Target, a GGDEF domain-containing protein from Gudongella (possibly a single domain of it): MDNSQDGLLKVIEDLKEENRRLKEKLAELNPIDQLTGLYNRKALYDRLEYEVLRAERNQTFLSLLMLRISEYEEMLQKNGRDMMEVVEKLMANSLKSSVRAVDILGRYGDGSFLILLPDIHANKGPVVAERLKKLIEKELQSTGVKVKFSSGAKLYEGQPVYELLEEVEKLTTLSEREGMGRTHR

Starting design, a 64-residue minibinder: MSFIVVEKESKMLLDAYDAETEEEAIKMYEDDFNVKVDPNKIEFIAVEDDEEFFRVVDEILDAQ

The site combined a helical face of the target, running from N123 to L135, with loops bearing R100, R182 and R185. It offered many positive charges alongside hydrophobic side chains such as V127 and L135. The binder laid its second strand along the helical face, reached R100 with its first helix, and met N123 and the R182 and R185 loop with its second helix.

All structures and outcomes here were computed, and real binding may differ from these predictions.

## Mutant 1: F53W

F53W ranked worse than the starting design, the first incumbent. In the binder's second helix, F53 had rested against the target's N123. With tryptophan the complex could not be modelled reliably, perhaps because the larger ring needed more room than was available.

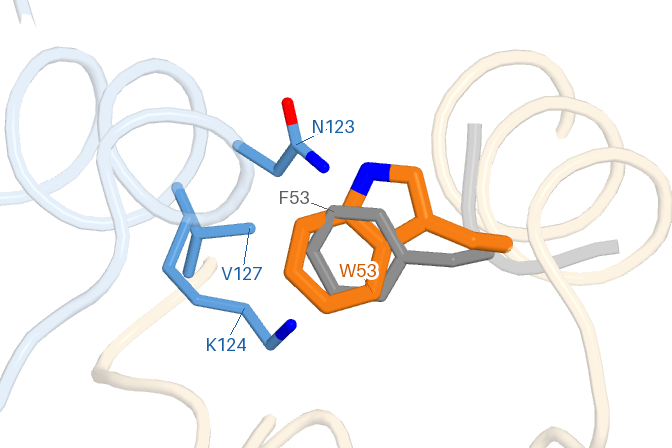
F53W overlaid on the incumbent's pose near target N123, K124 and V127, with the old side chain gray, the new one orange and target residues blue. These views use one predicted model apiece and draw its polar contacts as dashes; only those that persist from model to model count as bonds in the text.

## Mutant 2: L61Y

L61Y underperformed in silico. L61, near the end of the binder's second helix, had lain against target E130 and R182, and the mutant's position was uncertain. Charged residues have nonpolar stems, which leucine may have fitted better than a rigid aromatic ring.

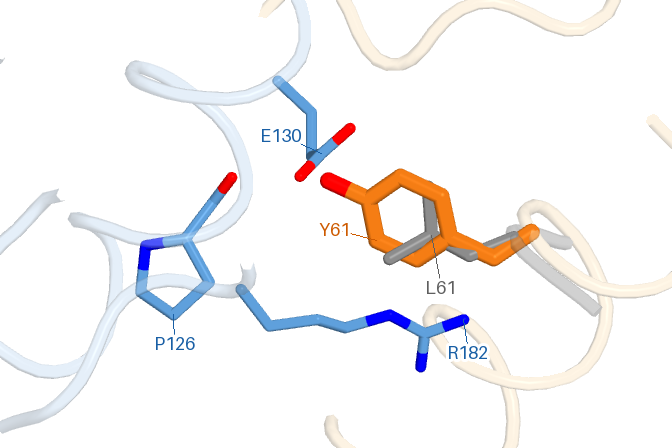
L61Y overlaid on the incumbent's pose, with target P126, E130 and R182.

## Mutant 3: L61S

Predicted binding was reduced by L61S, and again no dependable docking emerged. Small, polar serine probably could not supply the nonpolar surface that leucine had presented to target E130 and R182.

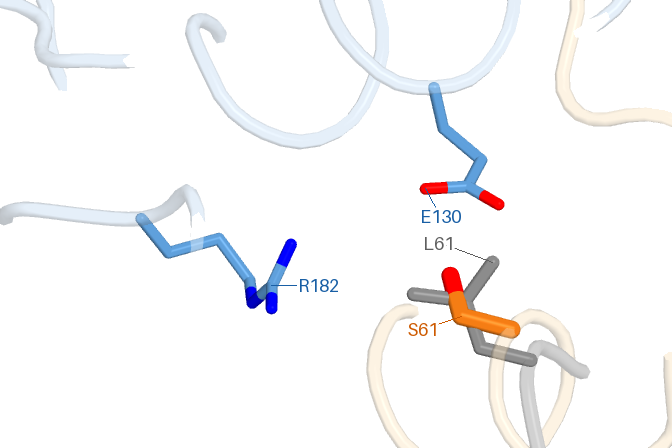
L61S beside target E130 and R182.

## Mutant 4: L13F

L13F was expected to reduce affinity. From the binder's second strand, L13 had touched target V127 and E130, whereas the mutant could not be placed with confidence. Phenylalanine is also hydrophobic, so leucine's size or shape may have mattered.

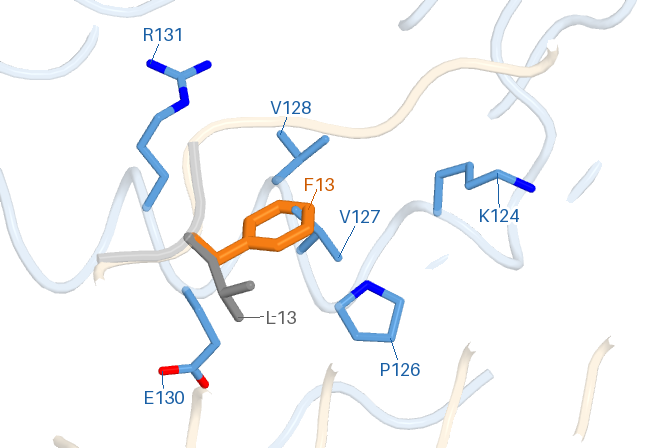
L13F overlaid on the incumbent's pose, with target residues including V127, E130 and R131.

## Mutant 5: F33L

With F33L, the design ranked worse. F33, in the binder's first helix, had nestled against target R100 and R131, and leucine left the binding arrangement unresolved. An aromatic face can interact favorably with arginine's positive guanidinium group, which may be what leucine lacked.

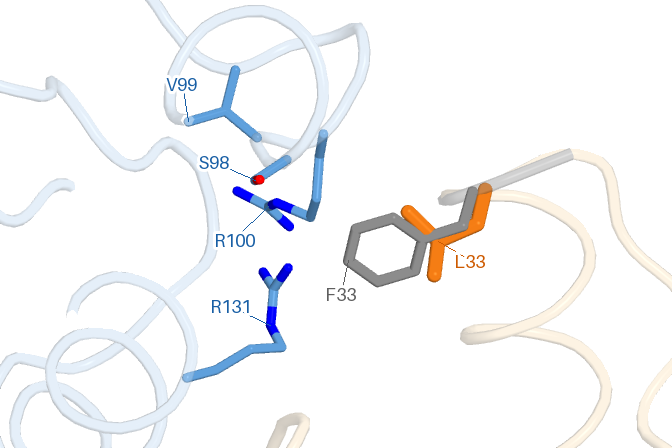
F33L overlaid on the incumbent's pose, with target S98, V99, R100 and R131.

## Mutant 6: L61W

The L61W mutant underperformed the incumbent in silico. Its placement was unreliable, so nothing could be said to replace leucine's contacts with target E130 and R182. Together with tyrosine and serine, it suggested that this helix position preferred a medium-sized aliphatic side chain.

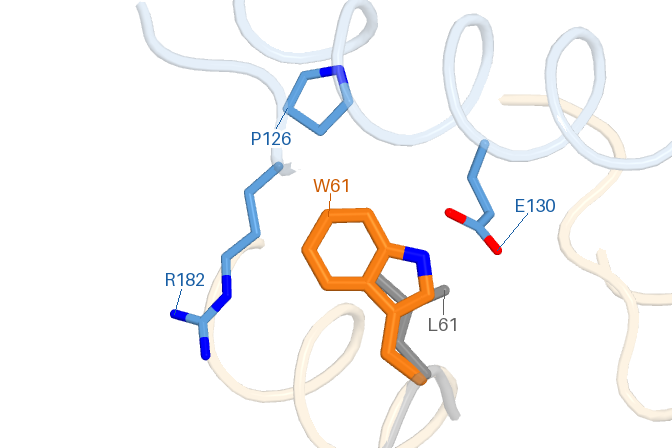
L61W beside target P126, E130 and R182.

## Mutant 7: D32W

D32W reduced predicted binding. D32, in the binder's first helix, had both leaned on target R100 and formed a salt bridge with it. The mutant gave no trustworthy complex, plausibly because a bulky neutral ring could not stand in for the negative charge.

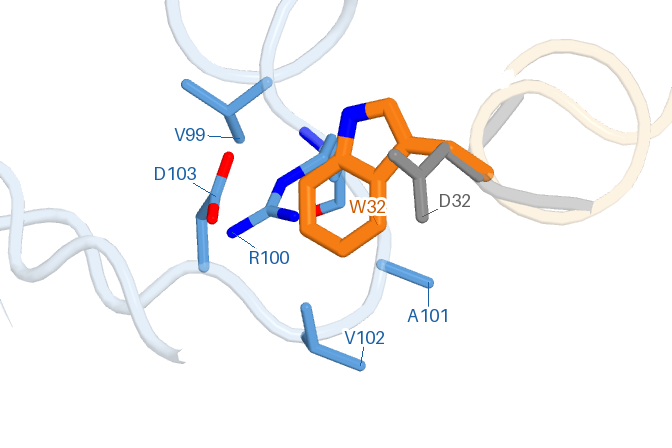
D32W overlaid on the incumbent's pose, with the target stretch from V99 to D103.

## Mutant 8: D62Y

D62Y left predicted binding essentially unchanged, and the incumbent was kept. D62, at the end of the binder's second helix, had formed a salt bridge with target R182. The mutant docked differently, with Y62 against target K96. The similar ranking therefore did not show that the salt bridge was dispensable in the original arrangement.

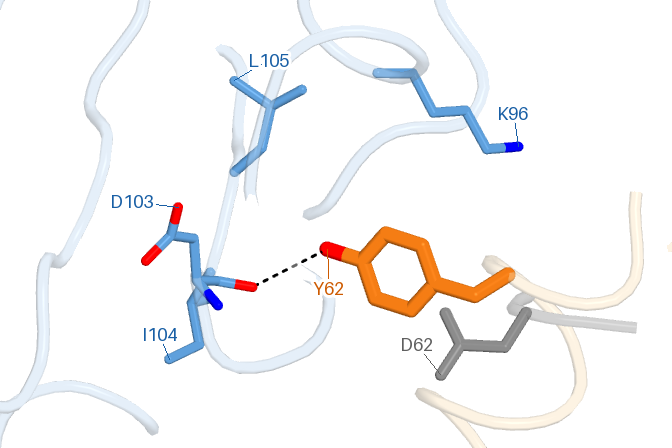
D62Y with the old binder overlaid on the new pose, near target K96, D103, I104 and L105.

## Mutant 9: L13D

L13D ranked worse, and its docking was uncertain. The replacement removed the leucine that had met target V127 and E130, and would have put a negative charge near that glutamate. Read alongside L13F, it suggested that this strand position needed both hydrophobicity and a suitable shape.

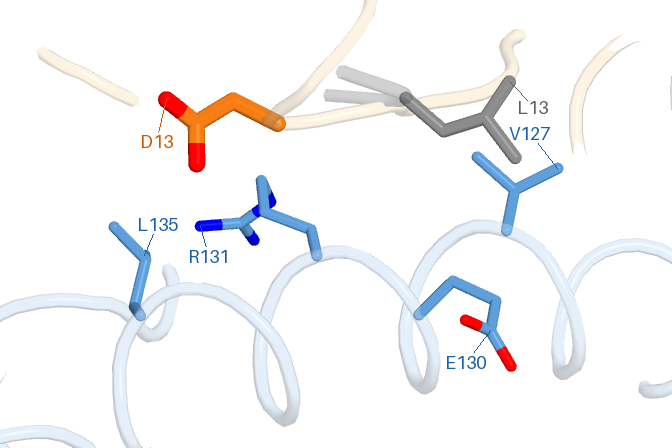
L13D overlaid on the incumbent's pose, with target V127, E130, R131 and L135.

## Mutant 10: D58H

Affinity was expected to fall with D58H. In the binder's second helix, D58 had paired its charge with target R182. Histidine is mostly neutral and cannot form that salt bridge, which may explain why the mutant had no well-defined placement.

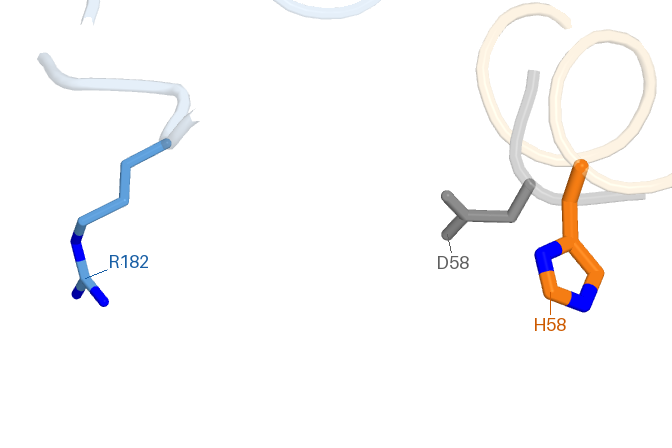
D58H beside target R182.

## Mutant 11: L14Y

L14Y underperformed in silico. L14, on the binder's second strand, had hydrogen-bonded to target R131 through its backbone, and the mutant complex was too uncertain to interpret. Tyrosine has the same backbone groups, so the difficulty presumably lay in accommodating its ring.

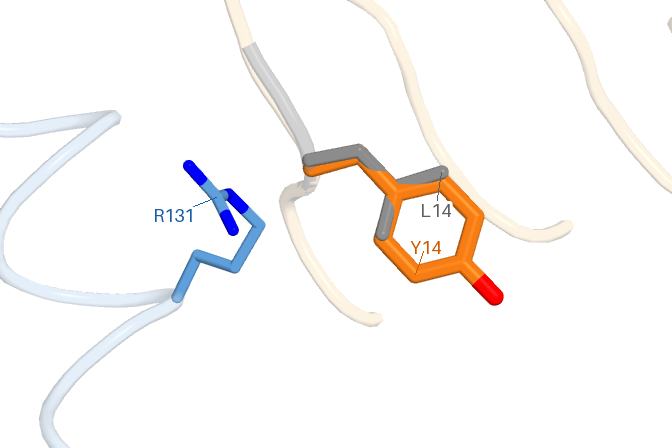
L14Y beside target R131.

## Mutant 12: D18V

D18V ranked worse and yielded no reliable arrangement. D18, further along the binder's second strand, had made no consistent contact with the target, so the contacts did not explain the result. Losing a negative charge near target K124 was one possible cause.

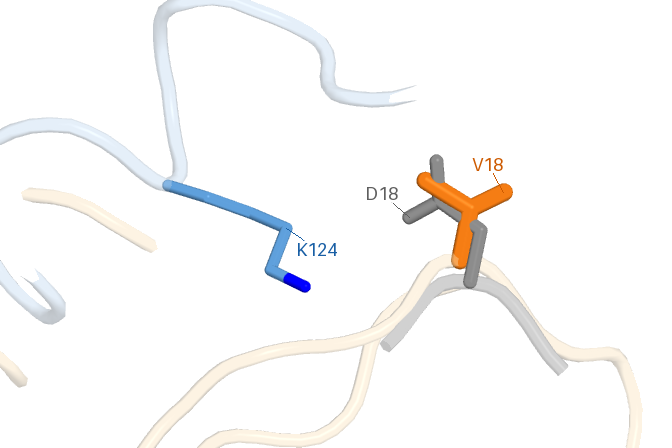
D18V near target K124.

## Mutant 13: F54D

F54D ranked far better and became the incumbent. In the binder's second helix, F54 had pressed against target N123 and R185, whereas D54 formed a salt bridge with R185. Elsewhere, binder D15 gained a salt bridge with target R131. This loop arginine appeared to be better served by an opposite charge than by an aromatic ring, although the change at D15 may have contributed.

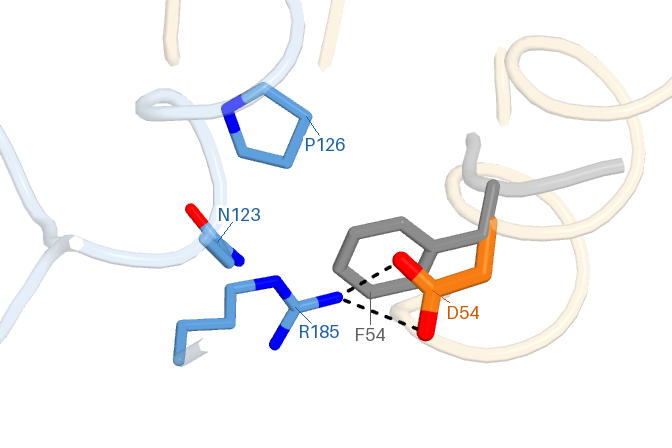
F54D with target N123, P126 and R185.

## Mutant 14: F33L

F33L, now made on the F54D incumbent, greatly reduced predicted binding. The first-helix phenylalanine had still been in contact with target R100 and R131, and with leucine the docking again became uncertain. A loss in both backgrounds strengthened the case for an aromatic ring here.

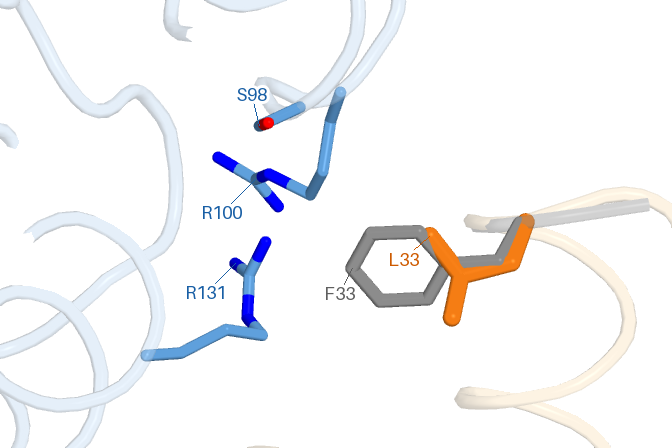
F33L overlaid on the incumbent's pose, with target S98, R100 and R131.

## Mutant 15: L14W

The L14W mutant ranked far worse. In the incumbent, L14 had both a backbone hydrogen bond and close contact with target R131. W14 kept these and also reached target L135, but its strand neighbor M12 lost contact with R131 and L135. The large ring seemed to take over the methionine's space, consistent with the poor showing of tyrosine at this position.

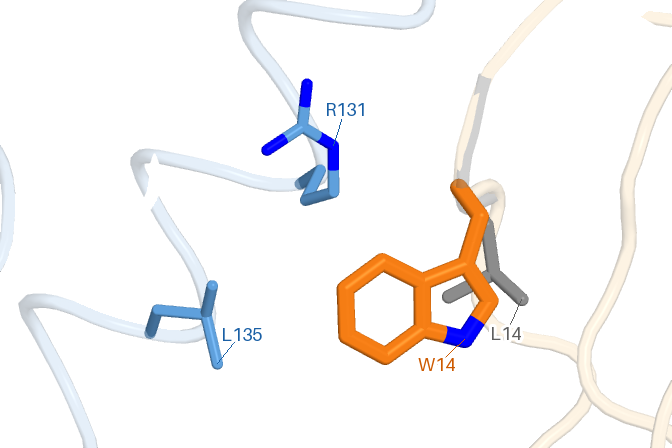
L14W with target R131 and L135.

## Mutant 16: V47A

V47A outperformed the incumbent in silico and was carried forward with F54D. Position 47, on the binder's third strand, had no persistent target contact as either valine or alanine. Binder F53 even lost a contact with target V127 that it had made in the incumbent. The contacts did not account for the gain, which may have arisen within the binder's own fold.

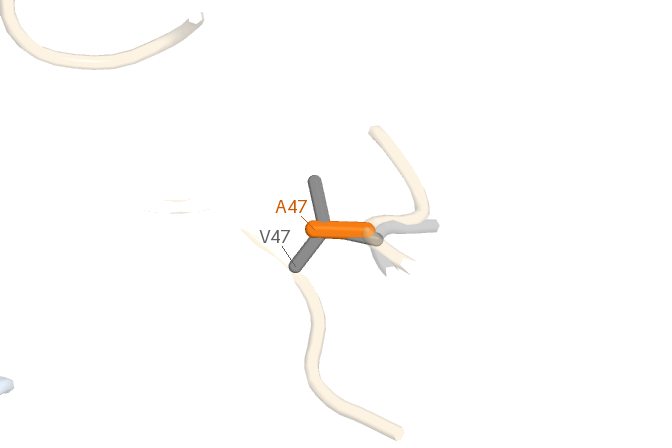
V47A, with no target residue close enough to be drawn.

## Mutant 17: M12I

Predicted binding was reduced when M12I was added to F54D+V47A. From the binder's second strand, M12 had spanned target R131, K134 and L135, but I12 touched only K134. Binder Q64 also lost its hydrogen bond to K134. The shorter, branched isoleucine probably lacked methionine's reach and flexibility.

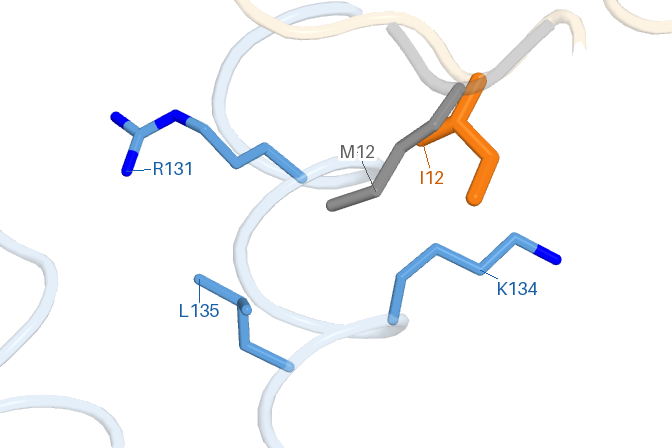
M12I with target R131, K134 and L135.

## Mutant 18: D15W

D15W was expected to enhance affinity greatly, and it joined F54D+V47A in the incumbent. D15, on the binder's second strand, had formed a salt bridge with target R131. W15 instead settled against target R100, L117, V128 and R131. Binder S2 also gained a hydrogen bond to target K124, and binder F53 returned to target V127. The indole ring probably filled a hydrophobic recess flanked by arginines, a benefit that appeared to outweigh the lost charge pair.

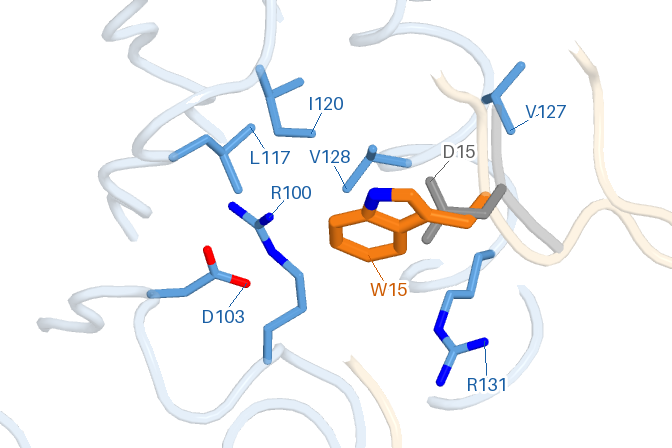
D15W among target residues including R100, L117, V128 and R131.

## The final design

The best design overall was F54D+V47A+D15W. It ranked far better than the start, and its interface was predicted with confidence.

Final sequence: MSFIVVEKESKMLLWAYDAETEEEAIKMYEDDFNVKVDPNKIEFIAAEDDEEFDRVVDEILDAQ

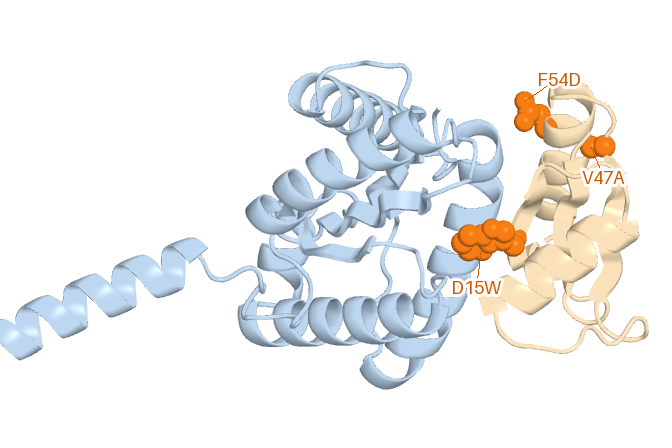
The whole final complex, with the target pale blue, the binder pale orange and the side chains that differ from the start as orange spheres.

## What the predictions favored

On the binder's second strand, the predictions favored closely fitted hydrophobic side chains. Tryptophan at 15 reached target L117 and V128, flexible methionine at 12 covered K134 and L135, and leucine at 13 met V127 and E130. Leucine was also preferred at 14, where the backbone bonded to target R131. On the helices, they favored phenylalanine at 33 against target R100 and R131, phenylalanine at 53 against K124 and V127, and leucine at 61 against E130 and R182. Away from the interface, alanine was preferred to valine at 47, for reasons that remained unclear.

Around these residues, the predictions favored negative charges facing the target's basic side chains: binder D32 with R100, D54 with R185, D58 with R182, and D18 with K124, a salt bridge present in the final model. Binder D62 also paired with R182, though its importance was unresolved.

They disfavored removing the charges at binder positions 18, 32 and 58, shortening the reach of M12, giving up the ring of F33, placing small polar or charged residues at 61 and 13 respectively, and adding aromatic bulk at 13, 14, 53 or 61. Extra bulk improved predicted binding only at position 15, where the target appeared to have a recess to receive it.